Biochemist: The site has a glycine, with no side chain to cover its backbone, wedged between a tyrosine and a serine near the start of a helix. It belongs to our target, a chorismate mutase from Funneliformis: MNFISGNPEECISLPKLRDTLIRLEDTIIFALIERAQYSVNKNIYEPGMYKYEQSKGFDGSFLEYFLSEVEKVHGDDQNYGSAATRDVECLQALSQRIHYGKFVAEAKFRDPELQHKYIEYIKNRDVEAIETLLTNKKVEDALLRRLRRKALIYGQDITEHGGINLDNLQTTQHLKIKVDVVVELYEKWVIPLTKQVEVEYLLIRLDNEKKK

The starting design is a 76-residue minibinder: GSKELIPAIIHQSILFTAYLFKHFNLSRRTRRRILKEFDELIKTLLKYKKAGASEEKILEKADEFLKKIKKILEEN

Modelled complex:
């Protein structure tokens, strides 16, 4: 899926970048929660029935992993259209977040302390050095902790069952989605794939300067 | 043939429904009504696939679905 268009060099605003990343994160969590309300409904995945569009490694293996971990009702609840619609919404939200990596890459490239290193590594096509420069484990860990807290809060089922036991807010029996699965999807899929998009953007970034 | 037509209709209906949800400001009630009709469409088309229903019958059901969605959107 091609989810974000536009030239990152022309569109970067740091407040807008932060706000967009927050909105995309929330969109993903809510989309996953909505899908988790339906059974796996494997009949809709028969060959030739439904074909997932992909961007950057999102395919049936990702969705199969997610569905295997978040099934609310085992097997088949016959809500095939509902489940398939939520699948597409999940894949679109995930792809939008990952493709936004080009804007993140441009913002990192503009760091005056590091820009000369990026330029050197790009000219040498040193992918490993670029990945190292892009990586901030403290920021990634903080992201995962925030994500866990959001999933716990957003996953509360206060509207369906007459209330939450306020004395035990951490019980998973009342959650609409398994919090660990949301965190693992980010750690295993979203963060690494976003970094791959950042690297790909940077590898051609200087070619755009030559065209100016 | 009906074996190719039903999957194509299902696929296009999934994309259509997701498009509506993404690009229109639809109430929760409207979204639930649309998904209910979509669930019924797919259940019927799967029965038609097993029964070897004619292309005419399959297209008629798809047209009924689209008319129901149009009516729901007009009431939104």
């Amino acid at each position: 899926m091609n989810f974000i268009s536009g030239n990152p060099e022309e569109c970067i605003s740091l407040p807008k970048l932060r706000d967009t990343l927050i909105r995309l994160e929330d969109t993903i969590i809510f989309a996953l929660i909505e899908r988790a309300q339906y059974s796996v409904n494997k009949n809709i995945y028969e060959p030739g029935m439904y074909k997932y569009e992909q961007s950057k490694g999102f395919d049936g293996s990702f969705l199969e992993y997610f569905l295997s971990e978040v099934e609310k009702v085992h097997g088949d609840d016959q809500n095939y259209g509902s489940a398939a619609t939520r699948d597409v919404e999940c894949l679109q939200a995930l792809s939008q977040r990952i493709h936004y990596g080009k804007f993140v890459a441009e913002a990192k490239f503009r760091d005056p302390e590091l820009q000369h290193k990026y330029i050197e590594y790009i000219k040498n096509r040193d992918v490993e050095a670029i990945e190292t420069l892009l990586t901030n484990k403290k920021v990634e860990d903080a992201l995962l902790r925030r994500l866990r807290r959001k999933a716990l809060i957003y996953g509360q089922d206060i509207t369906e069952h007459g209330g939450i036991n306020l004395d035990n807010l951490q019980t998973t029996q009342h959650l609409k989605i398994k919090v660990d699965v949301v965190v693992e999807l980010y750690e295993k899929w979203v963060i690494p794939l976003t970094k791959q998009v950042e690297v790909e953007y940077l590898l051609i970034r200087l070619d755009n300067e030559k065209k100016k | 043939g009906s074996k190719e037509l039903i999957p194509a209709i299902i696929h296009q209906s999934i994309l259509f429904t997701a498009y509506l949800f993404k690009h229109f400001n639809l109430s929760r009630r409207t979204r639930r009504r649309i998904l209910k009709e979509f669930d019924e469409l797919i259940k019927t088309l799967l029965k038609y696939k097993k029964a070897g229903a004619s292309e005419e019958k399959i297209l008629e059901k798809a047209d009924e679905f689209l008319k129901k969605i149009k009516k729901i959107l007009e009431e939104n």

Structural biologist: That glycine is the target's G81, and the binder faces the site with its first two helices. Every structure and binding effect we discuss comes from a prediction model, with nothing measured. Each trial edits the incumbent, the best design so far, and is compared with it.

Biochemist: What does L35R+D39S do?

Structural biologist: It is predicted to bind more weakly. In the starting design's second helix, L35 rests on target S82 and T85, while D39 touches target N79 and hydrogen-bonds to the G81 and S82 backbone and the S82 side chain. The variant has no reliable placement, so either edit could be responsible.

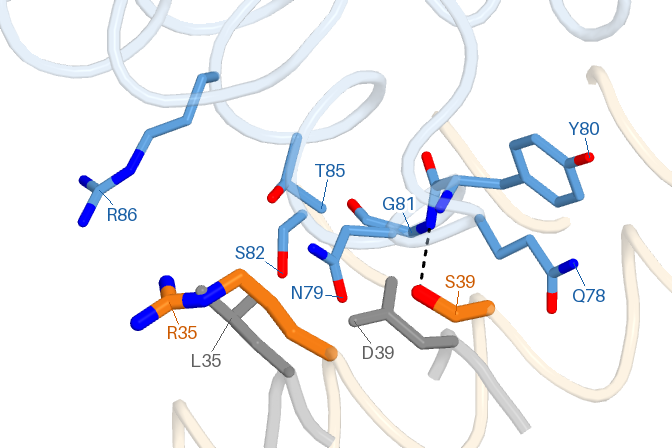
L35R+D39S near target G81, S82 and T85, with old side chains gray, new ones orange and target residues blue. The close-ups each come from a single predicted structure, whose polar contacts are dashed; the description keeps to bonds found in a majority of the models.

Biochemist: And P7E+K22N+L35Y+D39V?

Structural biologist: Predicted affinity decreases sharply, again without a trustworthy pose. Binder P7 originally lies against target G48 and M49, and K22 only grazes the target. Valine's side chain cannot make D39's hydrogen bonds, a plausible cost, though four edits share the blame.

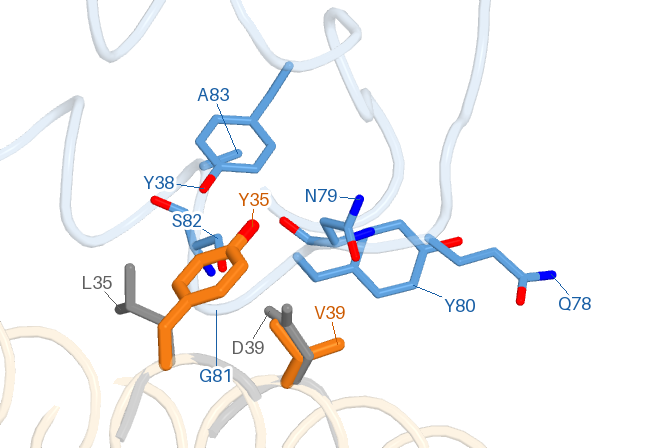
L35Y+D39V near target N79, G81 and S82, with the variant laid onto the earlier pose.

Biochemist: What about F38Y alone?

Structural biologist: The calculation disfavors it. Both rings sit on target G81, so the contacts don't explain the loss. Perhaps the added hydroxyl fits poorly there.

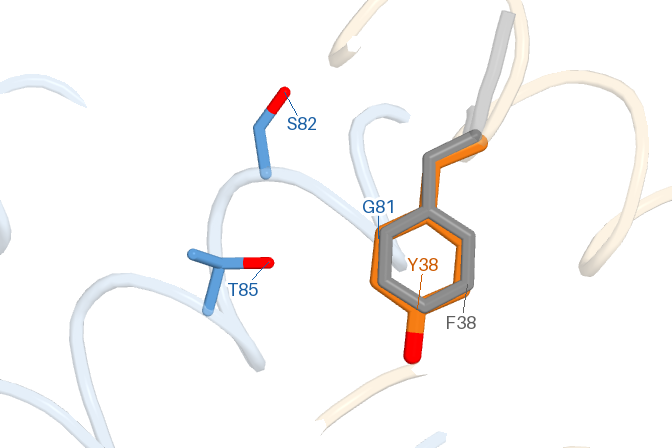
F38Y beside target G81, S82 and T85.

Biochemist: How does P7V+D39K+K43E+L46Q fare?

Structural biologist: It comes out far behind in the prediction, and its position is uncertain. The edits reverse the charges of binder D39 and of K43, which touches target Q78, and put a polar group where L46 meets target Y80. I can't separate those effects from P7V.

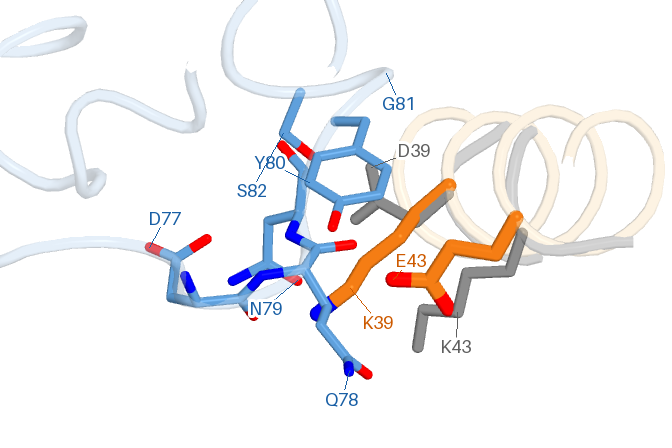
D39K+K43E near target Q78 through S82, with the variant laid onto the earlier pose.

Biochemist: What happens with P7Y+A8E?

Structural biologist: This pair is predicted to bind more tightly and becomes the incumbent. In the first helix, Y7 keeps proline's contacts with target G48 and M49 and adds a hydrogen bond to E46. Where alanine had no steady partner, E8 forms a salt bridge with target K51, which binder H11 now touches too. Either edit, or both, may supply the gain.

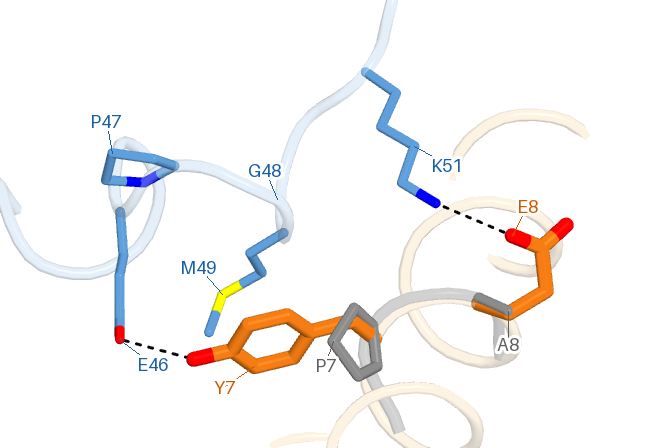
P7Y+A8E beside target E46, G48, M49 and K51.

Biochemist: What does K22Y give?

Structural biologist: It is predicted to weaken binding. Lysine and tyrosine both merely brush target Q92 and Q96, so the ring gains no real partner, and the contacts leave the decline unexplained.

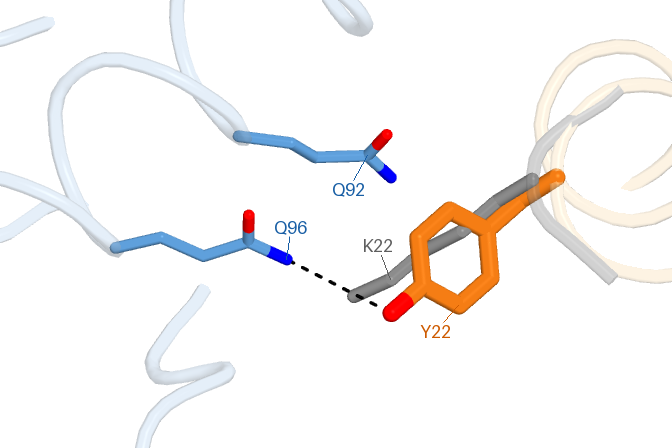
K22Y near target Q92 and Q96.

Biochemist: And T17V?

Structural biologist: Predicted affinity increases, so V17 joins Y7 and E8 in the incumbent. Both old and new residues press against target T85. Valine has threonine's shape with a methyl replacing the hydroxyl, which suggests that this spot prefers a nonpolar surface.

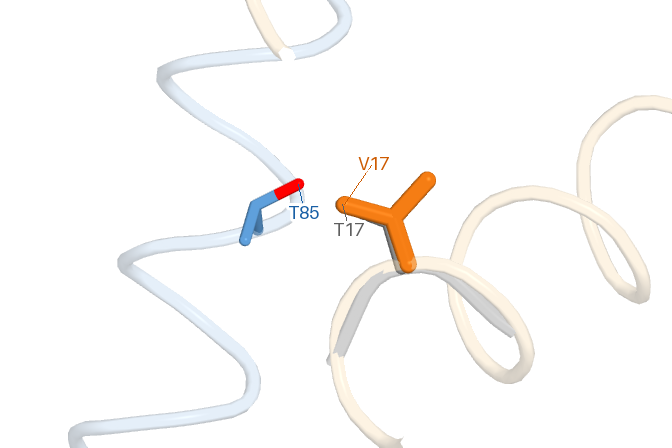
T17V beside target T85.

Biochemist: How about E8L+A18W+F21Y+L46H?

Structural biologist: The calculation strongly disfavors it. The binder shifts, with W18 spreading over target T85, V88 and Q92 where alanine met only V88. L8 and Y21 have no steady partners, and H46 trades target M49 and Y80 for contact and a backbone hydrogen bond with N43. Binder Y7 also loses its hydrogen bond to target E46. Tryptophan's bulk may force the move, but it isn't tested alone.

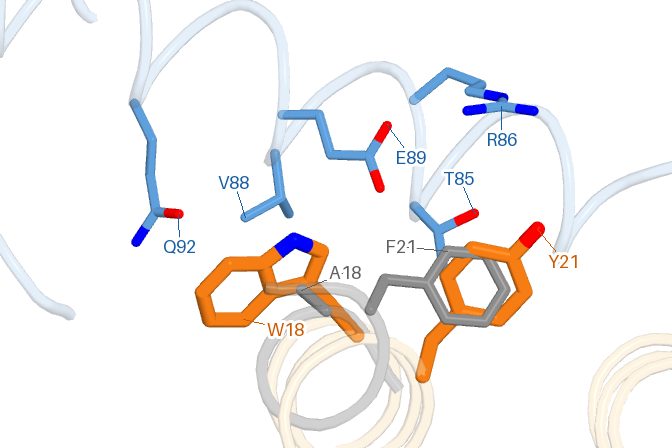
A18W+F21Y near target T85, V88, E89 and Q92.

Biochemist: What about A18D+F21A+L35M+K43P?

Structural biologist: It is predicted to bind much more weakly. D18 puts a charge against the target's nonpolar V88. A21 and M35 both lose target T85, and P43 keeps Y80 but loses Q78. Proline may also distort the second helix. Whatever the main cause, a new hydrogen bond from binder K22 to target Q92 doesn't compensate.

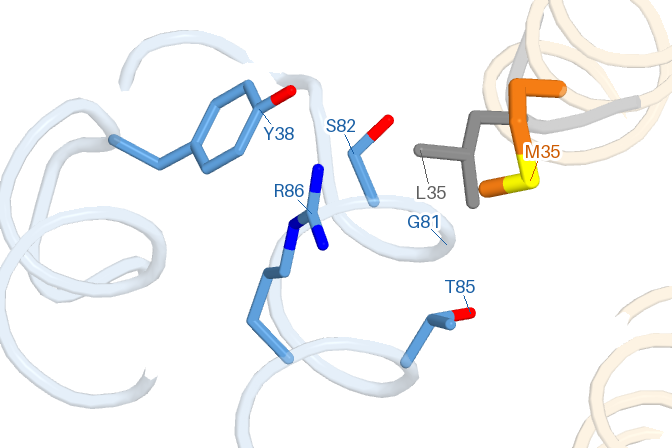
L35M near target S82 and T85.

Biochemist: Where does Y7W+E8K land?

Structural biologist: Behind the incumbent in the prediction. W7 lies along target I44 through P47 but lacks tyrosine's hydrogen bond to E46. E8 only skims target K51 in this incumbent, and K8 has no steady contact, perhaps because like charges repel. Binder H11 also leaves K51, while I10 and L46 leave target M49.

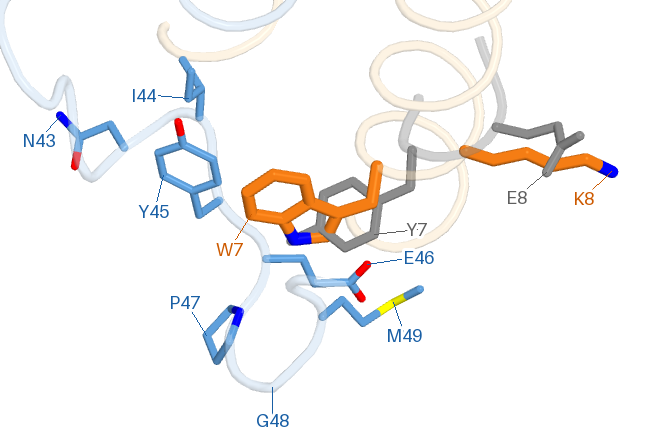
Y7W+E8K near the target stretch from N43 to M49.

Biochemist: And Y7R+R31H?

Structural biologist: Predicted affinity decreases. R7 makes a salt bridge with target E46 but gives up the ring's contacts with G48 and M49, and other binder contacts with M49 and K51 vanish. H31 loses arginine's faint touch on target E89. I infer that charge pairing may not replace tyrosine's packing, although R31H could contribute.

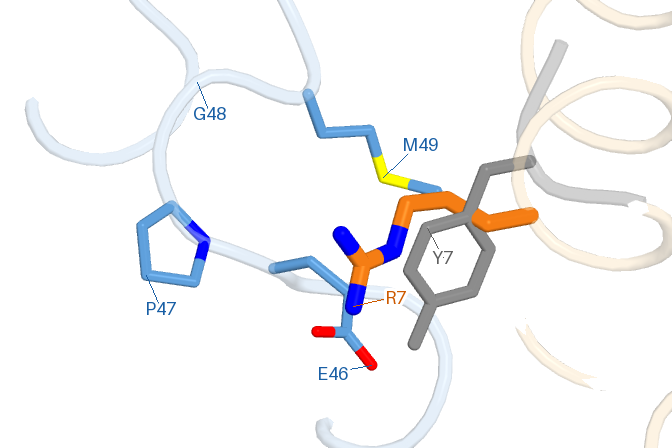
Y7R beside target E46, G48 and M49.

Biochemist: What comes of Y7Q+I14A+V17M+R31F?

Structural biologist: It falls far behind in the prediction. Q7 touches only target E46, with no hydrogen bond. A14 keeps target A84 and swaps Y50 for V88, M17 stays on T85, and F31 hardly reaches R86. Binder D39 also loses its bond to the side chain of target S82, so the damage may be spread across both helices.

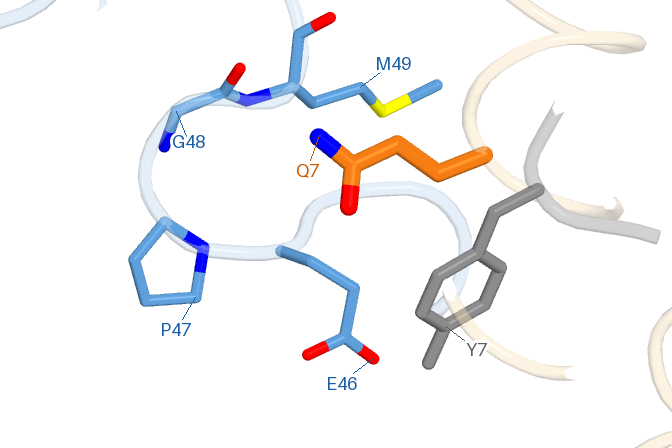
Y7Q beside target E46, G48 and M49.

Biochemist: What does I42V do?

Structural biologist: Predicted affinity is essentially unchanged, and the incumbent stays. The shorter side chain lets go of target G81 but still meets Y80, so isoleucine's extra carbon seems dispensable.

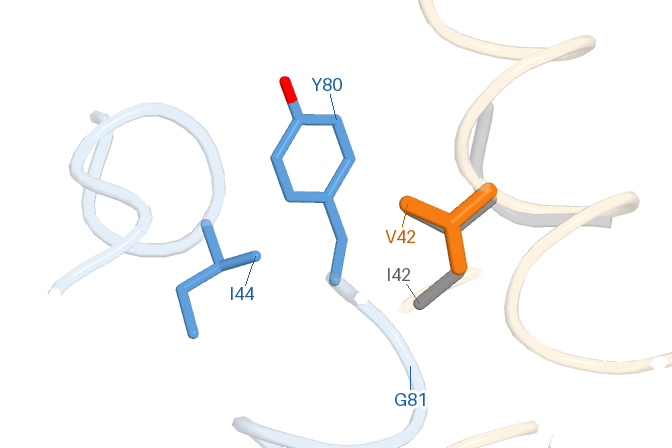
I42V near target Y80 and G81.

Biochemist: And D39N?

Structural biologist: It is predicted to weaken binding greatly. Yet N39 keeps the hydrogen bonds to target G81 and S82 and adds one to the Y80 backbone. The likely difference is charge, since backbone NH groups at the start of a helix suit a carboxylate. That also fits the serine, valine and lysine variants. The binder's first helix rearranges too, losing contacts with target G48, M49 and K51.

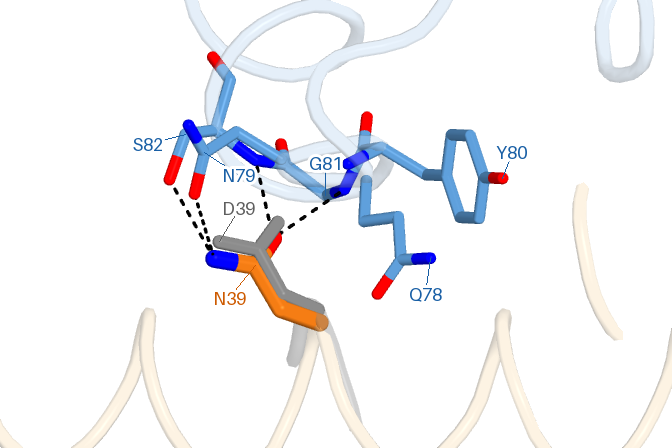
D39N beside target N79, Y80, G81 and S82.

Biochemist: How does H11Y fare?

Structural biologist: The calculation disfavors it. Tyrosine rests on target K51 just as histidine does, while binder L46 loses target M49. Those small differences offer no clear explanation.

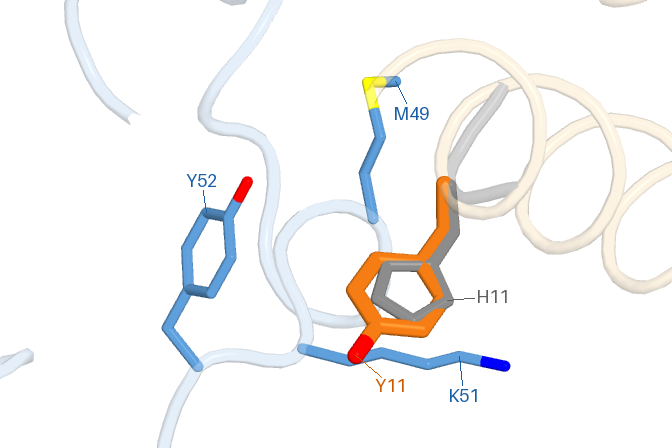
H11Y near target M49, K51 and Y52.

Biochemist: What about H11Y+I14S+F21N+I42V?

Structural biologist: It comes out ahead in the prediction and becomes the incumbent. Y11 now meets target Y52 as well as K51. S14 keeps target A84 but drops Y50, N21 exchanges phenylalanine's contact with T85 for a hydrogen bond to E89, and V42 holds Y80. Binder K3 gains a salt bridge with target E46, as Y7 moves its hydrogen bond from E46 to the N43 backbone.

Separately, H11Y is disfavored and I42V is neutral, so the gain presumably needs I14S, F21N or the combination. Perhaps the smaller S14 lets the helix settle in a way that suits Y11.

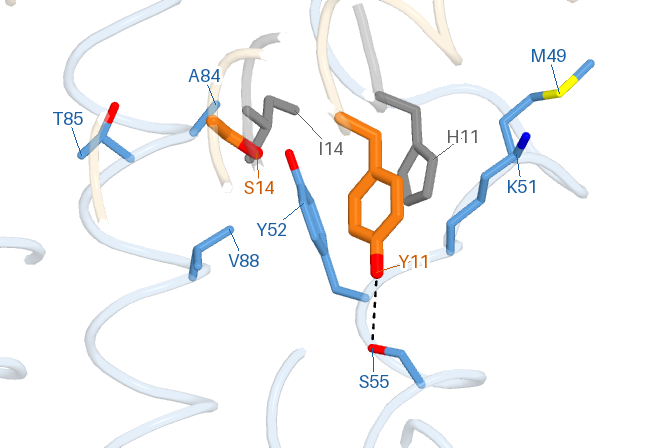
H11Y+I14S near target K51, Y52 and A84.

Biochemist: Which design is best overall?

Structural biologist: That one, carrying P7Y+A8E+H11Y+I14S+T17V+F21N+I42V. It has a confidently modelled interface and is predicted to bind far more tightly than the start. Its sequence is: GSKELIYEIIYQSSLFVAYLNKHFNLSRRTRRRILKEFDELVKTLLKYKKAGASEEKILEKADEFLKKIKKILEEN

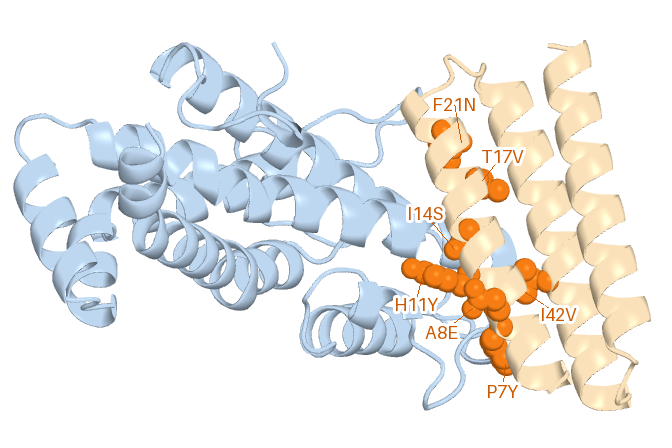
The whole final complex, with the target pale blue, the binder pale orange and side chains that differ from the start as orange spheres.

Biochemist: So what does this target want from a binder?

Structural biologist: On the binder's second helix, the predictions favor aspartate at 39, bonded to the backbone around target G81, with phenylalanine at 38 beside it. The best design also keeps nonpolar L35 on target T85, and V42 and L46 on Y80.

On the first helix, they favor nonpolar valine at 17 against target T85, and tyrosine at 7 along the E46 to M49 loop, paired with glutamate at 8 facing K51. Binder K3 and K49 complement target E46, and L15 and a small A18 cover V88. Y11, S14 and N21 are supported only as a group.

The calculations argue against removing the charge at 39, even when its hydrogen bonds survive, and against tyrosine at 22 or 38. Variants replacing Y7 or putting bulk or charge at 18 are also disfavored, though those edits always come with others.